Mutating an antibody Fv against an archaeal Lrp/AsnC family regulator

The target was an Lrp/AsnC family transcriptional regulator from Archaea: MNAKDIRVYMLVELQPGKERQFAEEILSRGLILDSKVERLDFVHGSYDFIIILHGTMNDVDRRIIEIRKSLYVRKTETLICFEMFTWDEFFKRVHEERENT

The starting heavy (HC) and light (LC) chains, each numbered sequentially, were: VH: QVQLVQSGAEVKKPGASVKVSCKASGYTFTNYLMHWVRQAPGQRPEWMGWIQPEDDRTKYSQKFQDRVNLTRDTSASTVFMELINLRFEDTAIYYCIRGPYFDPWGQGTLVTVSS VL: EIVLTQSPLSLPVTLGQPASISCRSSQDIPQNMFLNFFNWFQQRPGQSPRRLIYKVSKRSSGVPDRFSGSGSGTDFTLRISRVEAEDIGVYYCMQGEKFIATFGQGTRLEIK

Predicted structure:
Amino acid sequence: MNAKDIRVYMLVELQPGKERQFAEEILSRGLILDSKVERLDFVHGSYDFIIILHGTMNDVDRRIIEIRKSLYVRKTETLICFEMFTWDEFFKRVHEERENT
Amino acid sequence: QVQLVQSGAEVKKPGASVKVSCKASGYTFTNYLMHWVRQAPGQRPEWMGWIQPEDDRTKYSQKFQDRVNLTRDTSASTVFMELINLRFEDTAIYYCIRGPYFDPWGQGTLVTVSS
Amino acid sequence: EIVLTQSPLSLPVTLGQPASISCRSSQDIPQNMFLNFFNWFQQRPGQSPRRLIYKVSKRSSGVPDRFSGSGSGTDFTLRISRVEAEDIGVYYCMQGEKFIATFGQGTRLEIK
Repeated sequence: MNAKDIRVYMLVELQPGKERQFAEEILSRGLILDSKVERLDFVHGSYDFIIILHGTMNDVDRRIIEIRKSLYVRKTETLICFEMFTWDEFFKRVHEERENT
Repeated sequence: QVQLVQSGAEVKKPGASVKVSCKASGYTFTNYLMHWVRQAPGQRPEWMGWIQPEDDRTKYSQKFQDRVNLTRDTSASTVFMELINLRFEDTAIYYCIRGPYFDPWGQGTLVTVSS
Repeated sequence: EIVLTQSPLSLPVTLGQPASISCRSSQDIPQNMFLNFFNWFQQRPGQSPRRLIYKVSKRSSGVPDRFSGSGSGTDFTLRISRVEAEDIGVYYCMQGEKFIATFGQGTRLEIK
């Protein structure tokens, strides 16, 4: 039960002008190059990067901590996801209910 | 100066194993991935895998994943590549290389597999 | 798997003349402001490979400015503006998308 996978959106704000240095750091340390990092986007706005993490709570938390160690990171926000709806899951439930009738 | 120094040449029989060491100096060992590549005579270099010395994470080429093991000793700034169940086709020069932009390369370690 | 195909495989050149080596990828190599893992290496006879160019066009420290790299998408080129005797060797392109490295076949540069 406690080892169930979670999805996290990690919003990363960098020190001004440090986008390239941050990217080089996380690449050289391989922080984004395993199955726990689902996606990395460079974004415009209040934040500079969005990192989508998927794995156990422990694995995700460890990766977040390692990213926060960067001298280029000004702040982060961690959004833990709880799935509310997917069409696939909704469709499966409707099908299973009809089968049990 | 950034330097990768590998252990010396090895001669092995088929079915044996080999363990090549690579000692790093001149940079923060745990801040960089270490790749391993081999080059058989007259062939292009072939990627085998990488290790992150900080946390021991690894990734292996599908071709080698059942036979290669990468480890490290952070106190000695050294990575190790072990290749088991050696075949004649494993005769090659084996290189360690600092990632992600493949600079520098170690001097290479010749592994010869012969009966 | 991304396959890199170099052309030509053998390149005889007269000293002082330009040389050009092409490398074609089986898939687009992603290029954005941060992530670019396309490199060129030189391997002199009896030596380990040496990085010449990284991030498509950036020269490594100590590499003469007669070497240049260019390209995008699937097509990449290494150019030597004036070939010198010490340029003899084999040249490899390499890509490291998702840190899985693949190399071209190599181009042997020889002086006529």

All structures here were computed rather than measured, so every effect on binding is a prediction.

The first mutant combined HC L33I with LC L35F. HC Leu33 had made a backbone hydrogen bond with target Ser28 and packed against Arg29 and Gly30, while LC Leu35 touched only target Leu27. Predicted binding was stronger, and this became the working design. Ile33 kept just the hydrogen bond, but Phe35 reached target Ala23, Leu27, Ile32 and Leu40, and HC Tyr101 also settled against Leu27. Fuller coverage of this nonpolar patch probably helped, although neither mutation was tested alone.

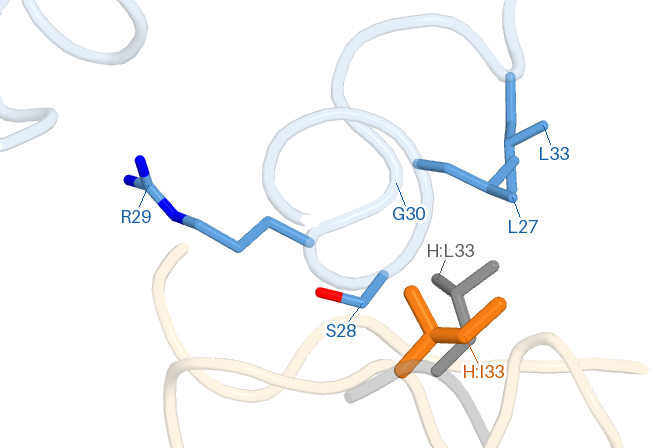
HC L33I near target Ser28, Arg29 and Gly30, with the old side chain gray, the new one orange and target residues blue. These views use one predicted model apiece and draw its polar contacts as dashes; the text goes by what most predictions agree on, which may be fewer bonds.

HC Q52N was paired with LC K55T. Gln52 had lain against target Arg29 and hydrogen-bonded to its backbone, and Lys55 had formed a salt bridge with target Glu24. The mutant ranked lower. The shorter Asn52 preserved the hydrogen bond without the packing, Thr55 made no lasting contact, and HC Arg57 lost its hydrogen bonds to the target backbone. Both replacements may have lacked the necessary reach.

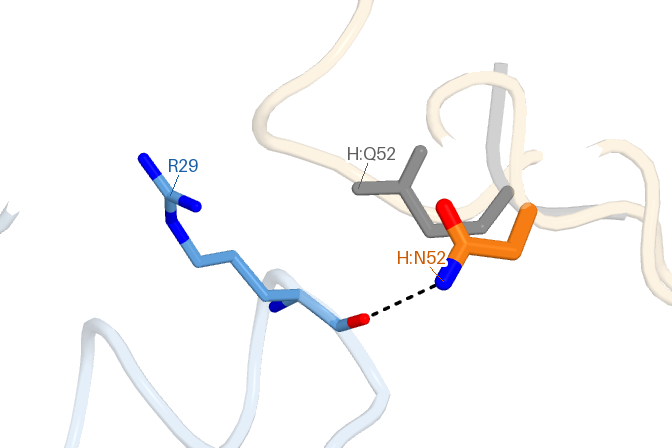
HC Q52N beside target Arg29.

LC F34D and LC F99W replaced two aromatic residues. Phe34 had nestled among target Glu19, Arg20, Ala23, Phe42 and Phe49, and Phe99 had rested on target Leu33. The pair was predicted to destabilize the complex severely. No reliable binding geometry emerged. Burying a carboxylate beside the target's phenylalanines would be costly, though the bulky tryptophan could also have contributed.

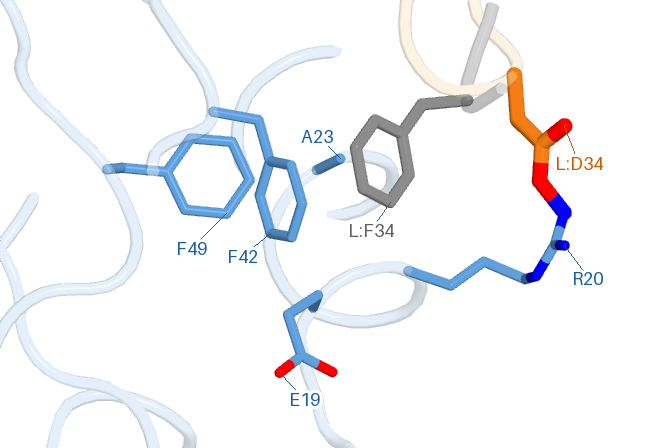
LC F34D among target Glu19, Arg20, Ala23, Phe42 and Phe49.

Next came HC R57P and HC Y101N. Arg57 had hydrogen-bonded to the backbone of target Arg29 and Gly30 and formed a salt bridge with Asp34, close to the like-charged Arg63. Tyr101 had hydrogen-bonded to target Glu24 and packed against it and Leu27. Predicted binding was weaker. Neither replacement held a contact, probably because asparagine could not span the tyrosine's distance and proline has no hydrogen-bond donor.

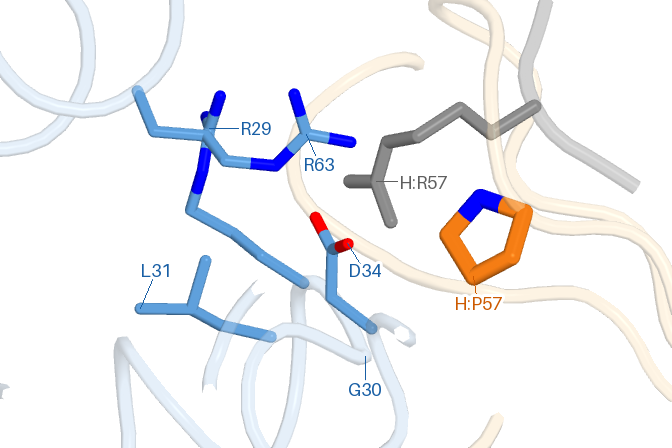
HC R57P near target Arg29, Gly30, Asp34 and Arg63.

HC R57S with LC F34L removed the same arginine along with the ring that lay against target Phe42 and Phe49. This mutant ranked far lower and could not be docked with confidence. Leucine kept position 34 nonpolar, so the result hinted that the size or flatness of the ring mattered, but the loss of Arg57 clouded that reading.

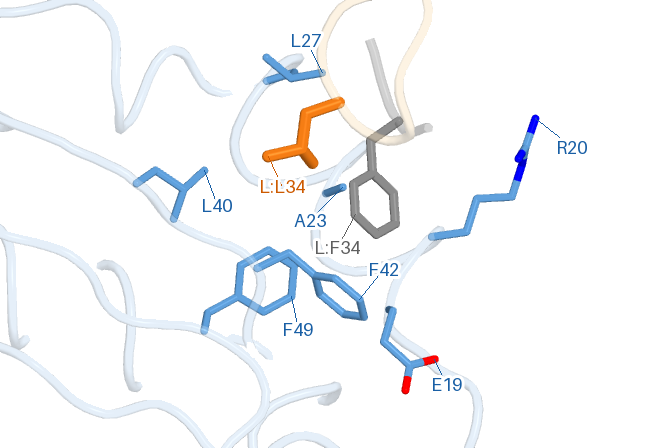
LC F34L near target Ala23, Phe42 and Phe49.

HC N31V and LC F99M changed an asparagine whose backbone hydrogen-bonded to target Ser28 and the phenylalanine on target Leu33. Predicted binding was essentially unchanged, and the working design was retained. Val31 kept the bond and added packing on target Arg29, while Met99 still covered Leu33. Main-chain bonds and simple nonpolar contacts can often survive a change of side chain.

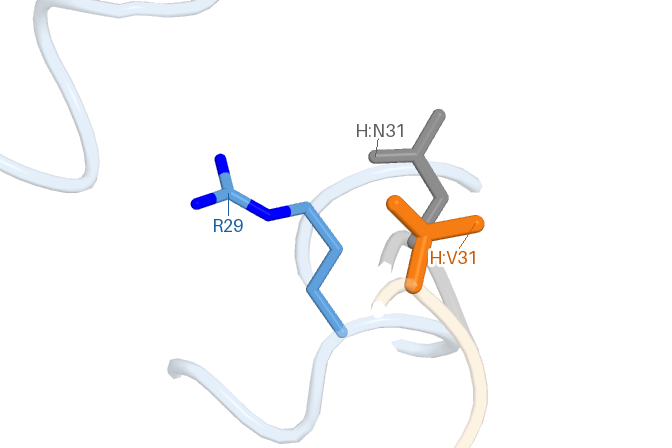
HC N31V beside target Arg29.

Another mutant carried HC N31Q, I33F and E54H with LC F35L. Asn31 and Ile33 had both bonded to target Ser28 through their backbones, Glu54 had formed salt bridges with target Arg29 and Lys69, and Phe35 had covered the patch around Leu27. The set was predicted to diminish binding sharply. Without a dependable model of the complex, crowding at position 33, lost charge at 54 and reduced packing at 35 all remained possible causes.

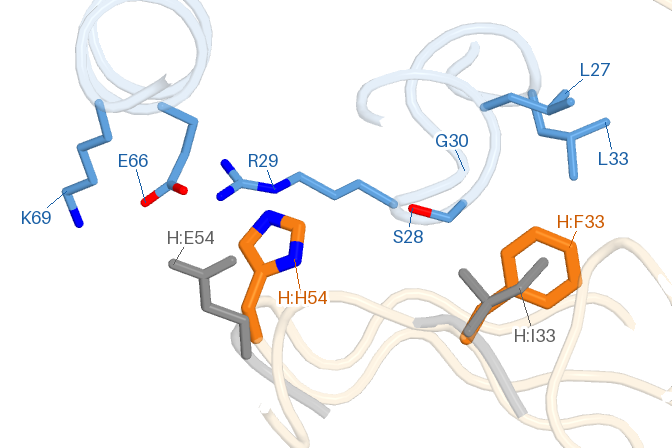
HC I33F and E54H near target Ser28, Arg29, Glu66 and Lys69.

HC I33L and LC F35L, restoring the original leucines at target Ser28 and the nonpolar patch, were then combined with HC N31D and LC E97Q. Asn31 had bonded to Ser28, whereas Glu97 had no persistent contact. The mutant ranked worse. Asp31 gained a salt bridge to target Arg29, but HC Glu54 lost its own, and HC Arg57 parted from target Asp34. Leu35 touched only Leu27. The new ion pair apparently just replaced an old one while nonpolar coverage shrank.

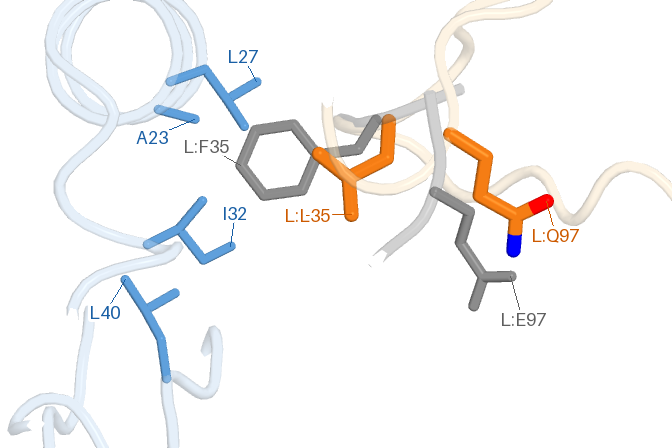
LC F35L and E97Q, shown with target Ala23, Leu27, Ile32 and Leu40.

HC Q52Y and HC R57T altered both side chains that hydrogen-bonded to the backbone of target Arg29. Predicted binding was much weaker, and the complex had no well-defined arrangement. A rigid ring at position 52 may have fitted poorly just as the other donor was removed.

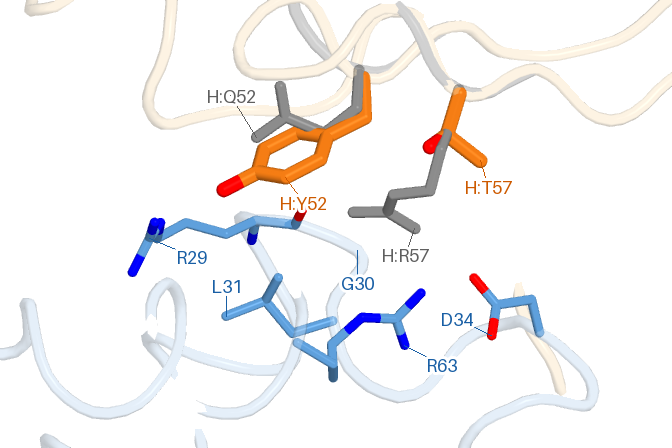
HC Q52Y and R57T, overlaid on the working design's pose, near target Arg29, Gly30 and Asp34.

HC Y32H, Q52R and D55E were introduced with LC F99G. Tyr32 had packed on target Ser28, Gln52 on Arg29 and Phe99 on Leu33, while Asp55 had no stable partner. The combination was predicted to boost binding and became the working design. Arg52 kept the hydrogen bond to the Arg29 backbone, packed on target Gly30 and formed a salt bridge with Glu66. Glu55 paired with target Arg62, despite lying against Glu66. His32 and Gly99 only grazed the target, and HC Arg57 gave up its bonds to the target backbone. The longer, charged side chains plausibly outweighed these losses by reaching the helix bearing Arg62 and Glu66.

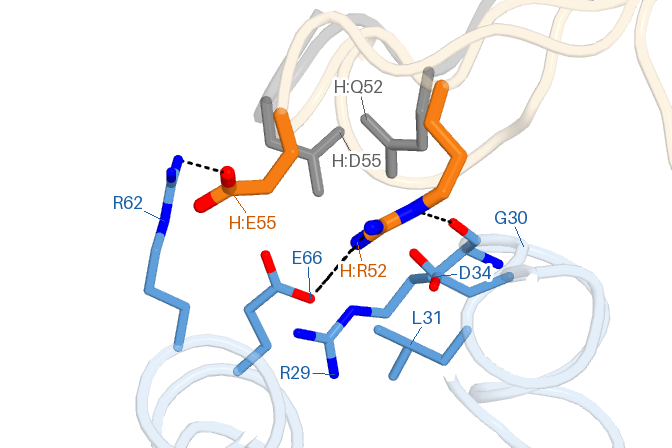
HC Q52R and D55E near target Arg29, Gly30, Arg62 and Glu66.

HC I33V and LC F37L trimmed the residues that bonded to target Ser28 and packed on Leu27, respectively. The ranking scarcely moved, and neither mutation was kept. Both contacts persisted, suggesting that somewhat smaller nonpolar side chains sufficed there.

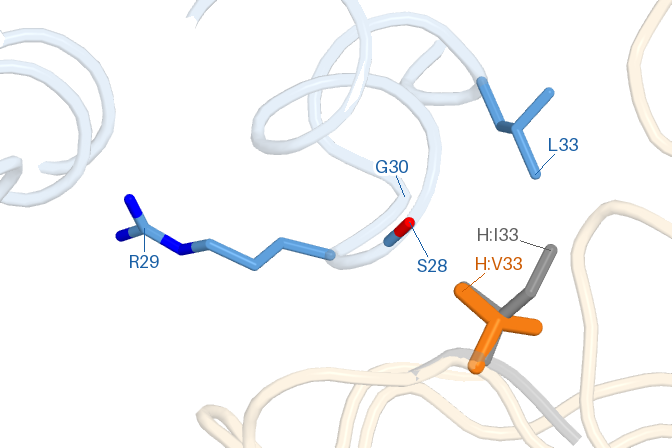
HC I33V near target Ser28, Arg29 and Gly30.

HC Y101S removed the ring lying on target Glu24 and Leu27, and LC K98I replaced a lysine that only brushed target Leu33. Together they were predicted to destabilize the complex. Ile98 packed on Leu33, but Ser101 made no lasting contact. As with asparagine, a small polar residue seemed unable to replace the tyrosine's packing and hydrogen bond.

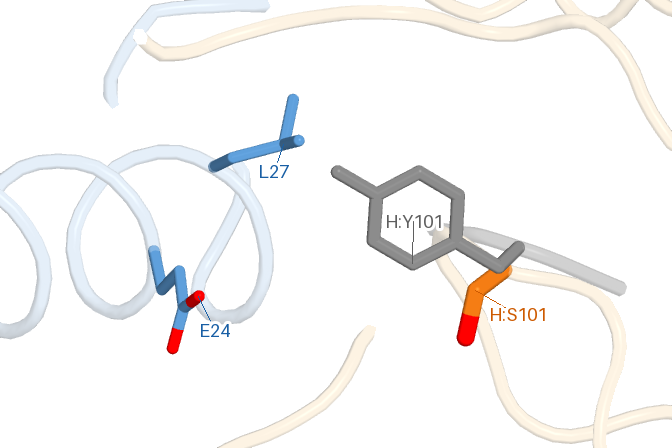
HC Y101S beside target Glu24 and Leu27.

HC R57T was tried with LC A101G. Arg57 by then formed salt bridges with target Asp34 and Glu66 but also lay near Arg62 and Arg63, while Ala101 had no steady contact. Predicted binding stayed about level, so the working design stood. Thr57 merely skimmed Asp34, and Gly101 remained unengaged. The arginine's attractions and repulsions may have roughly cancelled, making it dispensable once Arg52 was present.

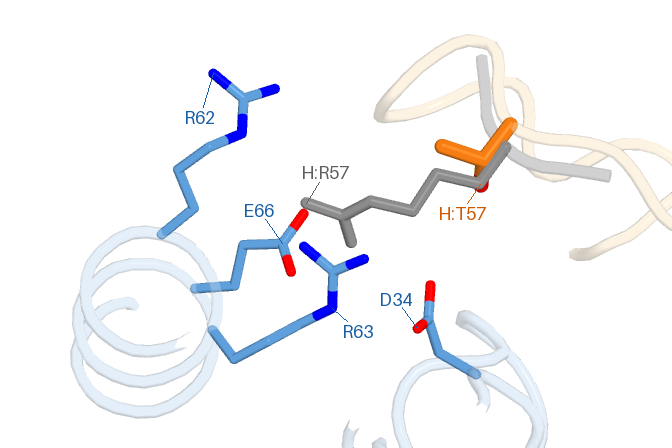
HC R57T near target Asp34, Arg62, Arg63 and Glu66.

HC E55Y, R57V and Y101H were combined with LC F34L. Glu55 had paired with target Arg62, Arg57 with Asp34 and Glu66, Tyr101 had bonded to Glu24, and Phe34 had lain against Phe42, Phe49 and their neighbors. The mutant ranked far worse. Tyr55 packed on Arg62 and Glu66 and hydrogen-bonded to the Arg62 backbone, but Val57 and His101 made only glancing contact. Leu34 retained just target Ala23, which LC Phe35 lost. Weakened aromatic packing was a likely cause, consistent with the other mutants lacking Phe34 or Tyr101.

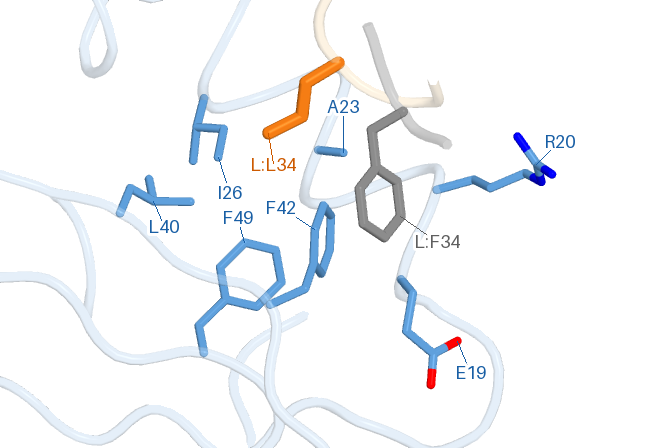
LC F34L among target Arg20, Ala23, Phe42 and Phe49.

LC K55R and LC G99L changed the lysine paired with target Glu24 and the glycine at the edge of target Leu33. Predicted binding was weaker. Leu99 packed on Leu33, but Arg55 lost the salt bridge and sat near the like-charged target Arg20. Conserving the charge apparently did not conserve its placement.

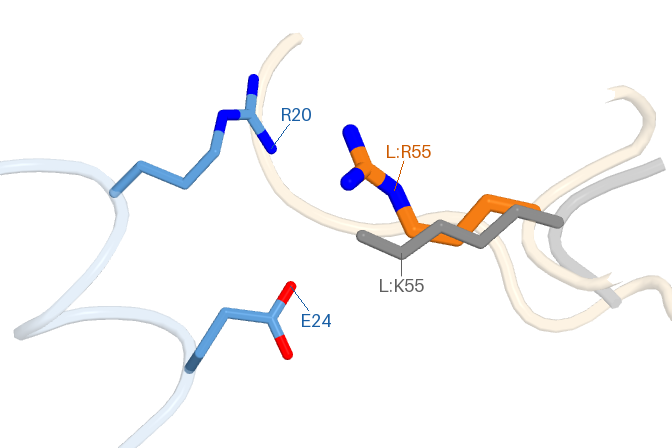
LC K55R near target Arg20 and Glu24.

HC D56G was paired with HC R57T. Asp56 had no regular target contact, and Arg57 lay among target Asp34, Glu66, Arg62 and Arg63. This mutant ranked higher and became the working design. Neither new residue engaged the target steadily, so contacts did not explain the gain. Since R57T had made little difference alongside LC A101G, Gly56 may have helped, perhaps by easing the turn of the loop.

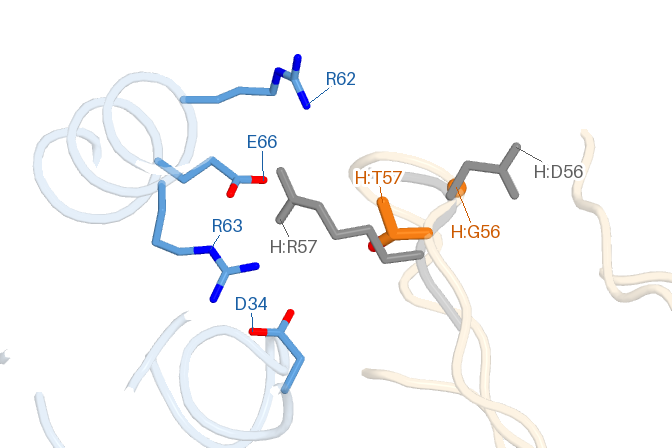
HC D56G and R57T near target Asp34, Arg62, Arg63 and Glu66.

That mutant was the best overall, ranking far above the start with a confidently modeled interface. It carried HC Y32H, L33I, Q52R, D55E, D56G and R57T, and LC L35F and F99G: VH: QVQLVQSGAEVKKPGASVKVSCKASGYTFTNHIMHWVRQAPGQRPEWMGWIRPEEGTTKYSQKFQDRVNLTRDTSASTVFMELINLRFEDTAIYYCIRGPYFDPWGQGTLVTVSS VL: EIVLTQSPLSLPVTLGQPASISCRSSQDIPQNMFFNFFNWFQQRPGQSPRRLIYKVSKRSSGVPDRFSGSGSGTDFTLRISRVEAEDIGVYYCMQGEKGIATFGQGTRLEIK

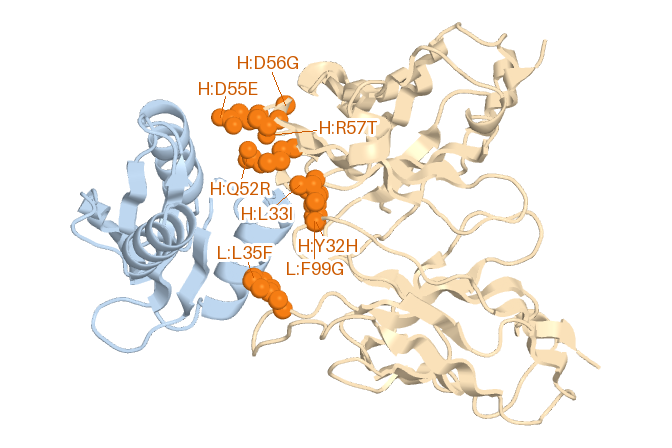
The final complex, with the target pale blue, the binder pale orange and the side chains that differ from the start as orange spheres.

For this target, the predictions favored a core of aromatic side chains: LC Phe34 against target Phe42 and Phe49, LC Phe35 over Ala23, Leu27, Ile32 and Leu40, and HC Tyr101 across Glu24 and Leu27. Around that core they favored long charged residues, with LC Lys55 pairing with target Glu24, HC Glu54 with Arg29, and HC Arg52 with Glu66 and the Arg29 backbone. HC Glu55 ended up packed against target Arg62. Leucine, isoleucine or valine at HC 33 preserved the backbone bond to target Ser28, LC 37 accepted leucine, and small residues suited HC 56 and 57 once Arg52 was in place.

The predictions argued against shrinking any core aromatic, placing a charge at LC 34, replacing LC Lys55, or putting a bulky ring at HC 33 or 52, while extra packing on target Leu33 brought no evident benefit. Because every mutant carried several mutations, these preferences remained inferences from the series as a whole.